# Substitutions in a minibinder against a Novosphingobium DUF2384 protein

A valine sits on a helix of the DUF2384 domain-containing protein from Novosphingobium, flanked by a phenylalanine and a leucine. This nonpolar patch, with charged side chains nearby, was the site addressed by an 88-residue minibinder and a ranked series of its variants. Nothing was tested at the bench: all structures and effects on binding are a model's predictions.

Target sequence: MRATRGTSRPGAVAHGSSGISDPQALKRRAEAFNLAFVLLGGRRAANGFLDSVHPGMIDVPRQRVGASELGLIEVIRVLRRQALRAAPLEIQP

Starting binder: LAAKIMKKAFKKAAKKASPKIKKKVKKIGKKLLKKMKKAEKAAKNMSKKEALEEFYELVAEMFRNESMDDDDKDALILMRSALIRELQ

Modelled complex:
Amino acid sequence: MRATRGTSRPGAVAHGSSGISDPQALKRRAEAFNLAFVLLGGRRAANGFLDSVHPGMIDVPRQRVGASELGLIEVIRVLRRQALRAAPLEIQP
Amino acid sequence: LAAKIMKKAFKKAAKKASPKIKKKVKKIGKKLLKKMKKAEKAAKNMSKKEALEEFYELVAEMFRNESMDDDDKDALILMRSALIRELQ
Repeated sequence: MRATRGTSRPGAVAHGSSGISDPQALKRRAEAFNLAFVLLGGRRAANGFLDSVHPGMIDVPRQRVGASELGLIEVIRVLRRQALRAAPLEIQP
Repeated sequence: LAAKIMKKAFKKAAKKASPKIKKKVKKIGKKLLKKMKKAEKAAKNMSKKEALEEFYELVAEMFRNESMDDDDKDALILMRSALIRELQ
């Protein structure tokens, strides 16, 4: 068996994806994560939200926020609704 | 009233926080309370759920409009927890 491990893949190609050429997408992703972190109370909950499908969304929030500003706005609405649902407020009829 | 409950919660959060985070809680808390009082006036009757919803909206606006460091995030987590507790 030949070990061909000395070569770094030019697999760097696997990423020159649109994320690098769209600094606004990177900013939107960071903003969504930070907001989810605060509103849901931690990194695990934030990542769970960003990587799960939610009603009314065609893709997971992480994809939606990367795609457009409208996607970010949509995700923020869903995030606020989920954070309210997760809050243990007994006064809610 | 929502602003009164929120003020009480933020005072409790500040007491539990380390000195560095306490400064952030007080600074951020003043901003949020000012905005909450305006929202409460406009809404006439704000339920506890609506108060928490408004807090979340104000935090989202803050992240969109301002640069927030890790201490700011830690302060907001404490403030959120204190607010939920006071609203129960």

That valine, Val38, met Phe63 from the binder's third helix and Lys73, Leu76 and Ile77 from its fourth. On one side, binder Arg64 paired with target Glu31 and Glu69. On the other, the binder's C-terminal end lay against a target loop carrying Pro88 and Leu89.

Each step was made on, and compared with, the best design so far, called the reference. At first this was the starting binder.

## Step 1: Lys48Leu, Leu52Glu and Phe63Tyr

In predicted binding, this variant was severely impaired, and it was dropped. In the reference's third helix, Lys48 touched target Ile91, Leu52 lay against target Leu84 and Leu89, and Phe63 covered target Asn34, Leu35 and Val38.

The variant could not be placed reliably on the target. A carboxylate and a hydroxyl may both be costly to bury against mostly nonpolar surfaces, but the substitutions' effects could not be separated.

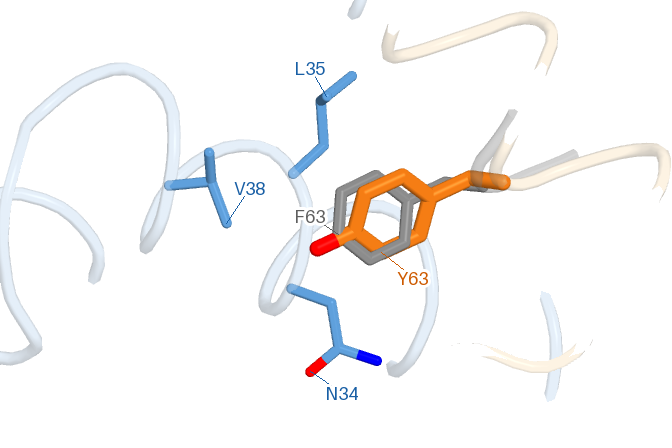
Phe63Tyr laid onto the reference pose, with the old side chain gray, the new one orange, and target Asn34, Leu35 and Val38 blue. In every panel, a dashed line is a polar contact in that particular model; some don't hold up in repeat predictions, and the text doesn't count them.

## Step 2: Leu52Trp and Glu53Phe

The model suggested that this pair hindered recognition of the target, so the reference stood. Both original residues rested on target Leu84, with Leu52 also reaching target Leu89, whereas the variant had no dependable binding pose. Aromatic rings often suit leucine neighbors, but these may have been too bulky for the space.

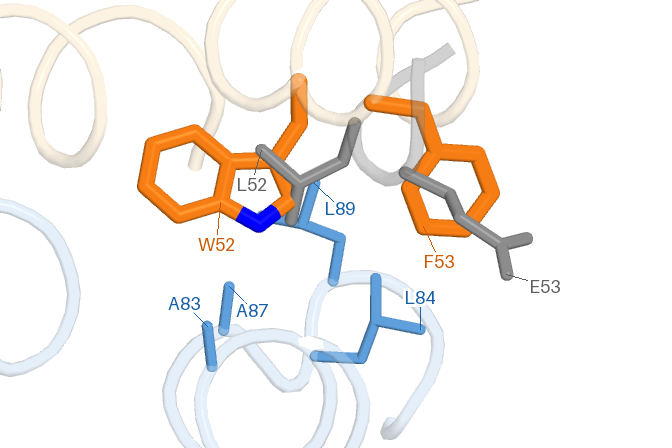
Leu52Trp and Glu53Phe beside target Ala83, Leu84, Ala87 and Leu89.

## Step 3: Lys49Asp, Glu57Gln and Arg64Asp

As modelled, these substitutions probably left the binder holding the target far less tightly, and none was kept. Binder Lys49 had only grazed the target, Glu57 had leaned on target Arg80, and Arg64 had formed salt bridges with target Glu31 and Glu69.

No trustworthy pose emerged. Repulsion between the new Asp64 and those glutamates is a plausible contributor, though it was not tested alone.

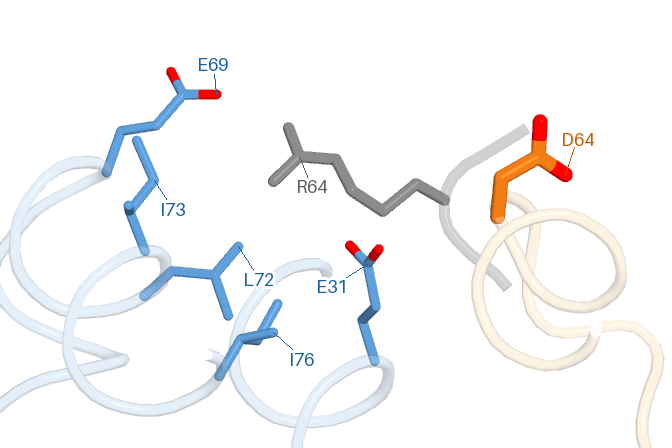
Arg64Asp with target Glu31, Glu69, Leu72, Ile73 and Ile76.

## Step 4: Tyr56Asp

According to the prediction, Tyr56Asp made the binder better at holding the target, and the variant became the reference. The tyrosine, on the third helix, had spanned target Leu39, Arg80, Ala83 and Leu84. Aspartate retained only Leu39.

Elsewhere, binder Glu57 gained a salt bridge to target Arg80, binder Val59 reached target Leu35, and binder Lys73 reached target Phe37. Removing the ring may have let the helices settle more comfortably, and an acid may suit the nearby arginine. A side chain with many neighbors is not necessarily a good fit.

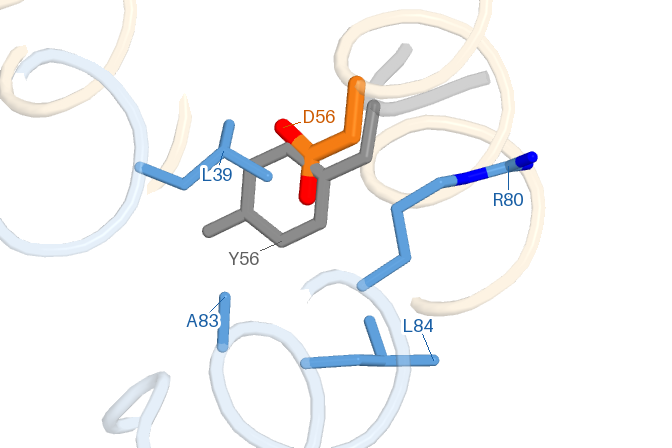
Tyr56Asp among target Leu39, Arg80, Ala83 and Leu84.

## Step 5: Glu53Asn and Ile77Arg

Adding this pair was expected to make binding tighter, and both joined Asp56 in the reference. Asn53 preserved the glutamate's contact with target Leu84 and added hydrogen bonding to target Arg80, including through backbone. On the fourth helix, Arg77 stayed against target Phe37 and Gly41 but gave up the isoleucine's contact with Val38.

Binder Lys49 also settled on target Leu84, and the binder's own Arg80 reached target Val38 as binder Lys73 left it. The new hydrogen bonding is an appealing explanation, but either substitution could have been responsible.

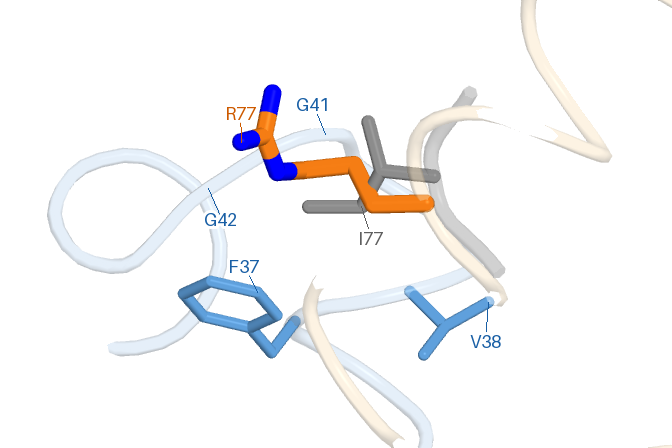
Ile77Arg next to target Phe37, Val38, Gly41 and Gly42.

## Step 6: Phe63Tyr and Arg80Gln

The computed verdict was that this pair seemed to hurt binding badly, and it was set aside. Binder Phe63 had covered target Asn34, Leu35 and Val38, while binder Arg80 had lain along target Val38 and Leu39, hydrogen bonding to the latter's backbone.

As in the earlier variant containing Tyr63, no reliable pose was found. That casts suspicion on the hydroxyl, although glutamine may also have been too short to replace the arginine.

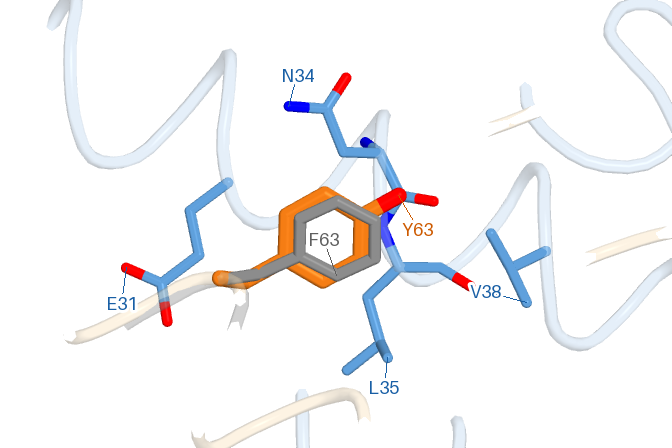
Phe63Tyr laid onto the reference pose, with target Glu31, Asn34, Leu35 and Val38.

## Step 7: Arg64Asp and Ile84Leu

For binding, this variant was predicted to be greatly impaired, leaving the reference in place. Asp64 replaced a salt bridge to target Glu31 with two negative charges close together. On the fourth helix, Leu84 touched target Ala87 where the isoleucine had touched Pro88.

Binder Arg80 gained a hydrogen bond to the backbone of target Ala83, but the losses included the one from binder Gln88 to target Pro88. Both repulsion and a disturbed fit along the loop could have contributed.

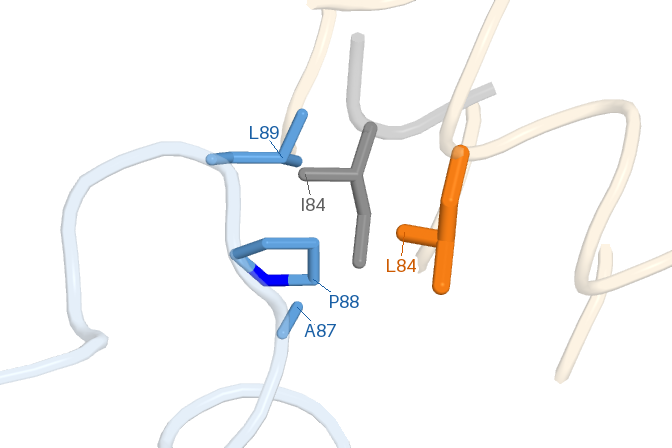
Ile84Leu against target Ala87, Pro88 and Leu89.

## Step 8: Glu57Tyr, Arg77Tyr and Ile84Val

Modelling suggested that this trio strongly hindered recognition, and it was not carried forward. Tyr57 lost the salt bridge to target Arg80 and found no lasting partner. Tyr77 lay along target Val38 through Gly41, leaving Phe37, and binder Val84 met target Leu84 instead of Pro88.

The whole binder shifted, forming salt bridges from its Asp56 and Asp70 to target Arg80 and Arg43, respectively, while its Lys49 and Asn53 left target Leu84. The new contacts apparently did not compensate for the old arrangement.

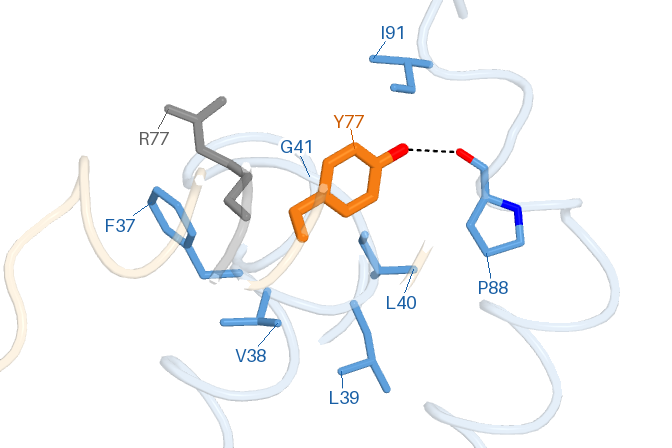
Arg77Tyr with target Phe37, Val38, Leu39, Leu40 and Gly41.

## Step 9: Gln88Asp

Gln88Asp probably left the binder attached less tightly, by the model's estimate, so glutamine stayed. This last binder residue had rested on target Pro88 and hydrogen bonded to its backbone. Aspartate only skimmed target Pro88, Leu89 and Glu90. The lost contacts need not be the cause, since bringing a negative charge near Glu90 could itself be unfavorable.

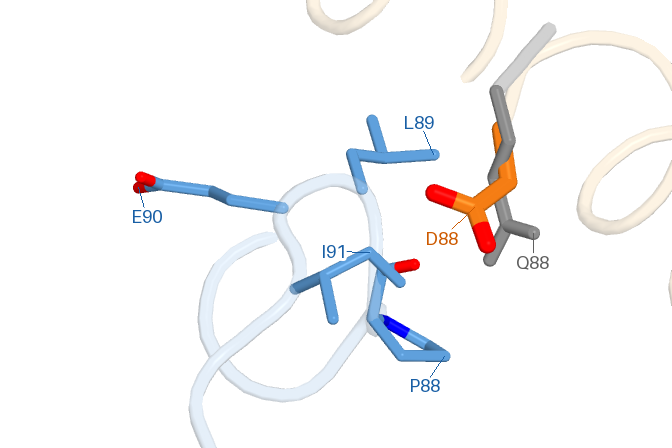
Gln88Asp beside target Pro88, Leu89, Glu90 and Ile91.

## Step 10: Arg64Tyr and Gln88Phe

By the prediction, this pair made the binder much worse at holding the target, and it was discarded. Tyr64 still touched target Glu31 but could not form a salt bridge, and Phe88 made no persistent contact.

Binder Ile84 and Leu87 also lost target Pro88 and Leu89, respectively. The variant may thus have suffered at both ends of the interface, through lost charge pairing and looser loop packing.

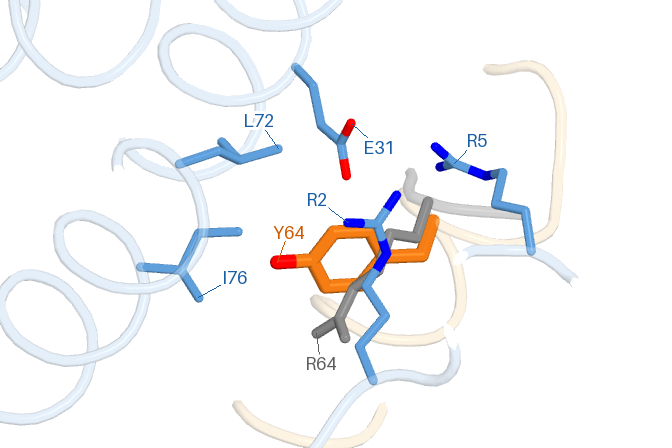
Arg64Tyr with target Arg2, Arg5, Glu31, Leu72 and Ile76.

## Step 11: Glu57Ser

Introducing Glu57Ser was expected to make little difference to binding, and the reference was retained. The glutamate had formed a salt bridge with target Arg80, which the short serine scarcely reached. That bridge was apparently dispensable, perhaps because pairing charges at a surface often only just repays the cost of displacing their water.

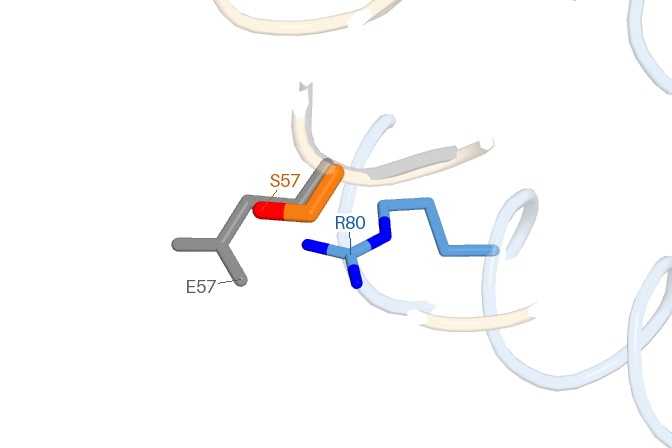
Glu57Ser opposite target Arg80.

## Step 12: Ile84Phe

In the model's assessment, Ile84Phe seemed to hurt binding, so it was not adopted. Like leucine before it, phenylalanine touched target Ala87 instead of Pro88. Binder Leu87 lost target Leu89 and binder Gln88 lost its hydrogen bond, although binder Arg80 gained one to the backbone of target Ala83.

This single substitution suggested that being hydrophobic was not enough here. Isoleucine's particular size and branching may help seat the helix end against the loop.

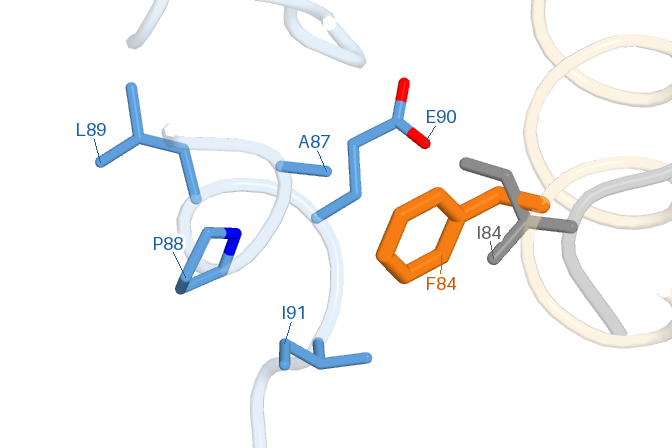
Ile84Phe along the target stretch from Ala87 to Ile91.

## Step 13: Arg64Lys and Gln88Ala

Predicted binding was essentially unchanged in this variant, which did not replace the reference. Lys64 only brushed target Glu31, without the arginine's salt bridge, and Ala88 hardly reached target Pro88 and Leu89.

Unless the two effects offset each other, neither that bridge nor the glutamine's hydrogen bond was essential. Keeping a positive charge at binder position 64, and avoiding an acid or a large ring at 88, may have mattered more.

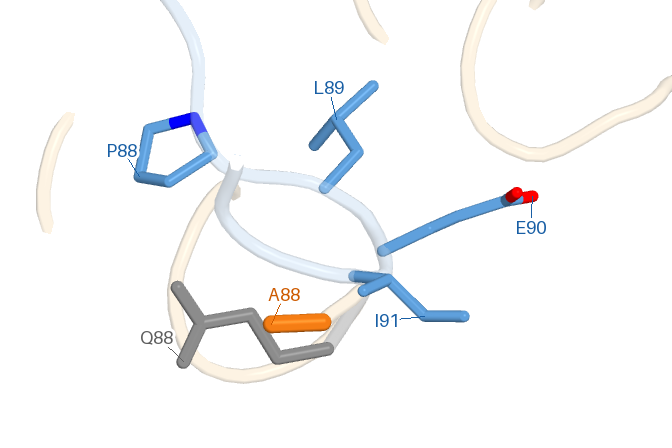
Gln88Ala near target Pro88, Leu89, Glu90 and Ile91.

## Step 14: Phe63Lys

The model indicated that Phe63Lys severely hindered recognition, and phenylalanine was kept. Without the ring over target Asn34, Leu35 and Val38, the binder had no convincing placement. Lysine probably both removed a broad packing surface and put a charge where water could not easily reach it.

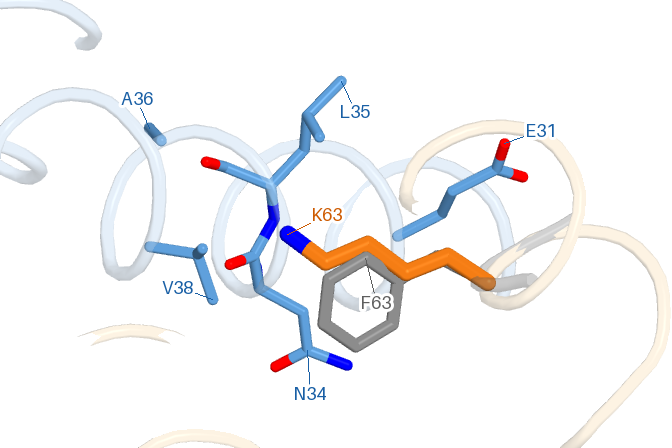
Phe63Lys laid onto the reference pose, with target Glu31, Asn34, Leu35, Ala36 and Val38.

## Step 15: Ala60Asn and Leu87Val

Judging by the computation, this pair probably left the binder gripping far less tightly, and the reference held. Ala60 had touched target Leu35, while the larger asparagine also reached target Ile76. Val87 lost the leucine's contact with target Leu89.

The binder moved, separating its Ile84 and Gln88 from their interactions with target Pro88 and breaking the backbone hydrogen bond between its Asn53 and target Arg80. Crowding at position 60, shorter reach at 87, or both could explain this.

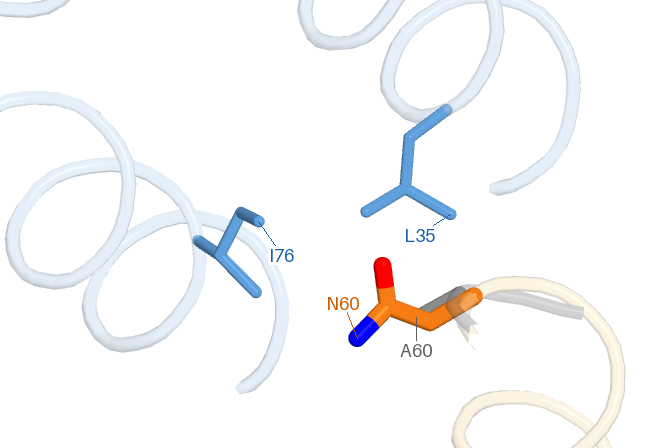
Ala60Asn with target Leu35 and Ile76.

## Step 16: Glu57Ser, Lys73Arg and Ser81Arg

Adding these substitutions was predicted to tighten binding, and all three entered the reference. Arg73 kept the lysine's hydrogen bond to target Asn34 and its packing against Asn34 and Phe37, and extended to target Phe33. Ser57 again gave up the salt bridge to target Arg80, and binder position 81 had no stable contact before or after.

Since Glu57Ser alone had been neutral, the broader contact of Arg73 is the most visible explanation. It was not isolated, however, and Arg81 could have acted through overall charge or helix stability.

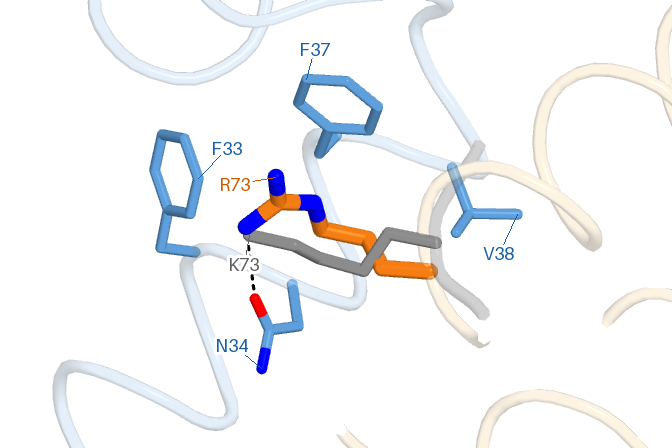
Lys73Arg against target Phe33, Asn34, Phe37 and Val38.

## The design with Glu53Asn, Tyr56Asp, Glu57Ser, Lys73Arg, Ile77Arg and Ser81Arg

The step 16 variant was the best overall. It ranked far above the start in predicted binding, and its interface was modelled with confidence.

Final binder: LAAKIMKKAFKKAAKKASPKIKKKVKKIGKKLLKKMKKAEKAAKNMSKKEALNEFDSLVAEMFRNESMDDDDRDALRLMRRALIRELQ

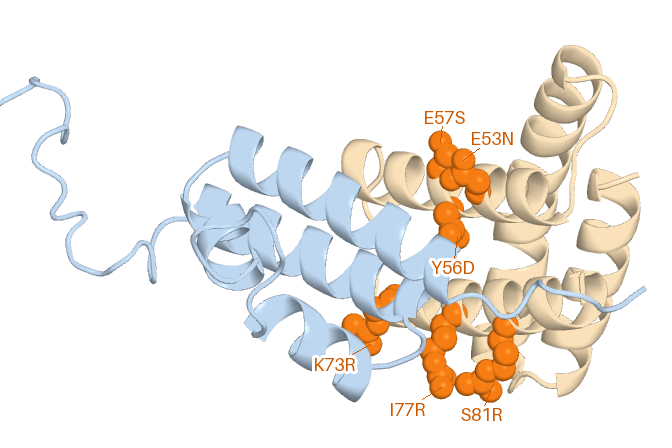
The whole final complex, with the target pale blue, the binder pale orange, and side chains that differ from the start as orange spheres.

## What this target wants from a binder

The predictions favored a nonpolar center over target Leu35 and Val38, supplied by binder Phe63 with Val59, Ala60 and Leu76. Lysine at 63 fared very poorly, as did combinations containing Tyr63 or Asn60. Along target Leu84, Pro88 and Leu89, they favored the binder's aliphatic Leu52, Ile84 and Leu87, and every variant altering one of these ranked lower.

Around that center, the preferred binder side chains were polar: a small aspartate in place of tyrosine at 56, Asn53 hydrogen bonding to target Arg80, and arginines at 73, 77 and 80 combining packing with hydrogen bonds along target Phe33 to Gly41. Of these, only Asp56 was tested alone. Binder position 64 appeared to prefer a positive charge near target Glu31, while 57 tolerated serine.

The predictions argued against acids at binder positions 64 and 88, near target glutamates, and against large rings at 52 and 84, though the evidence at 52 and 64 came only from combined substitutions.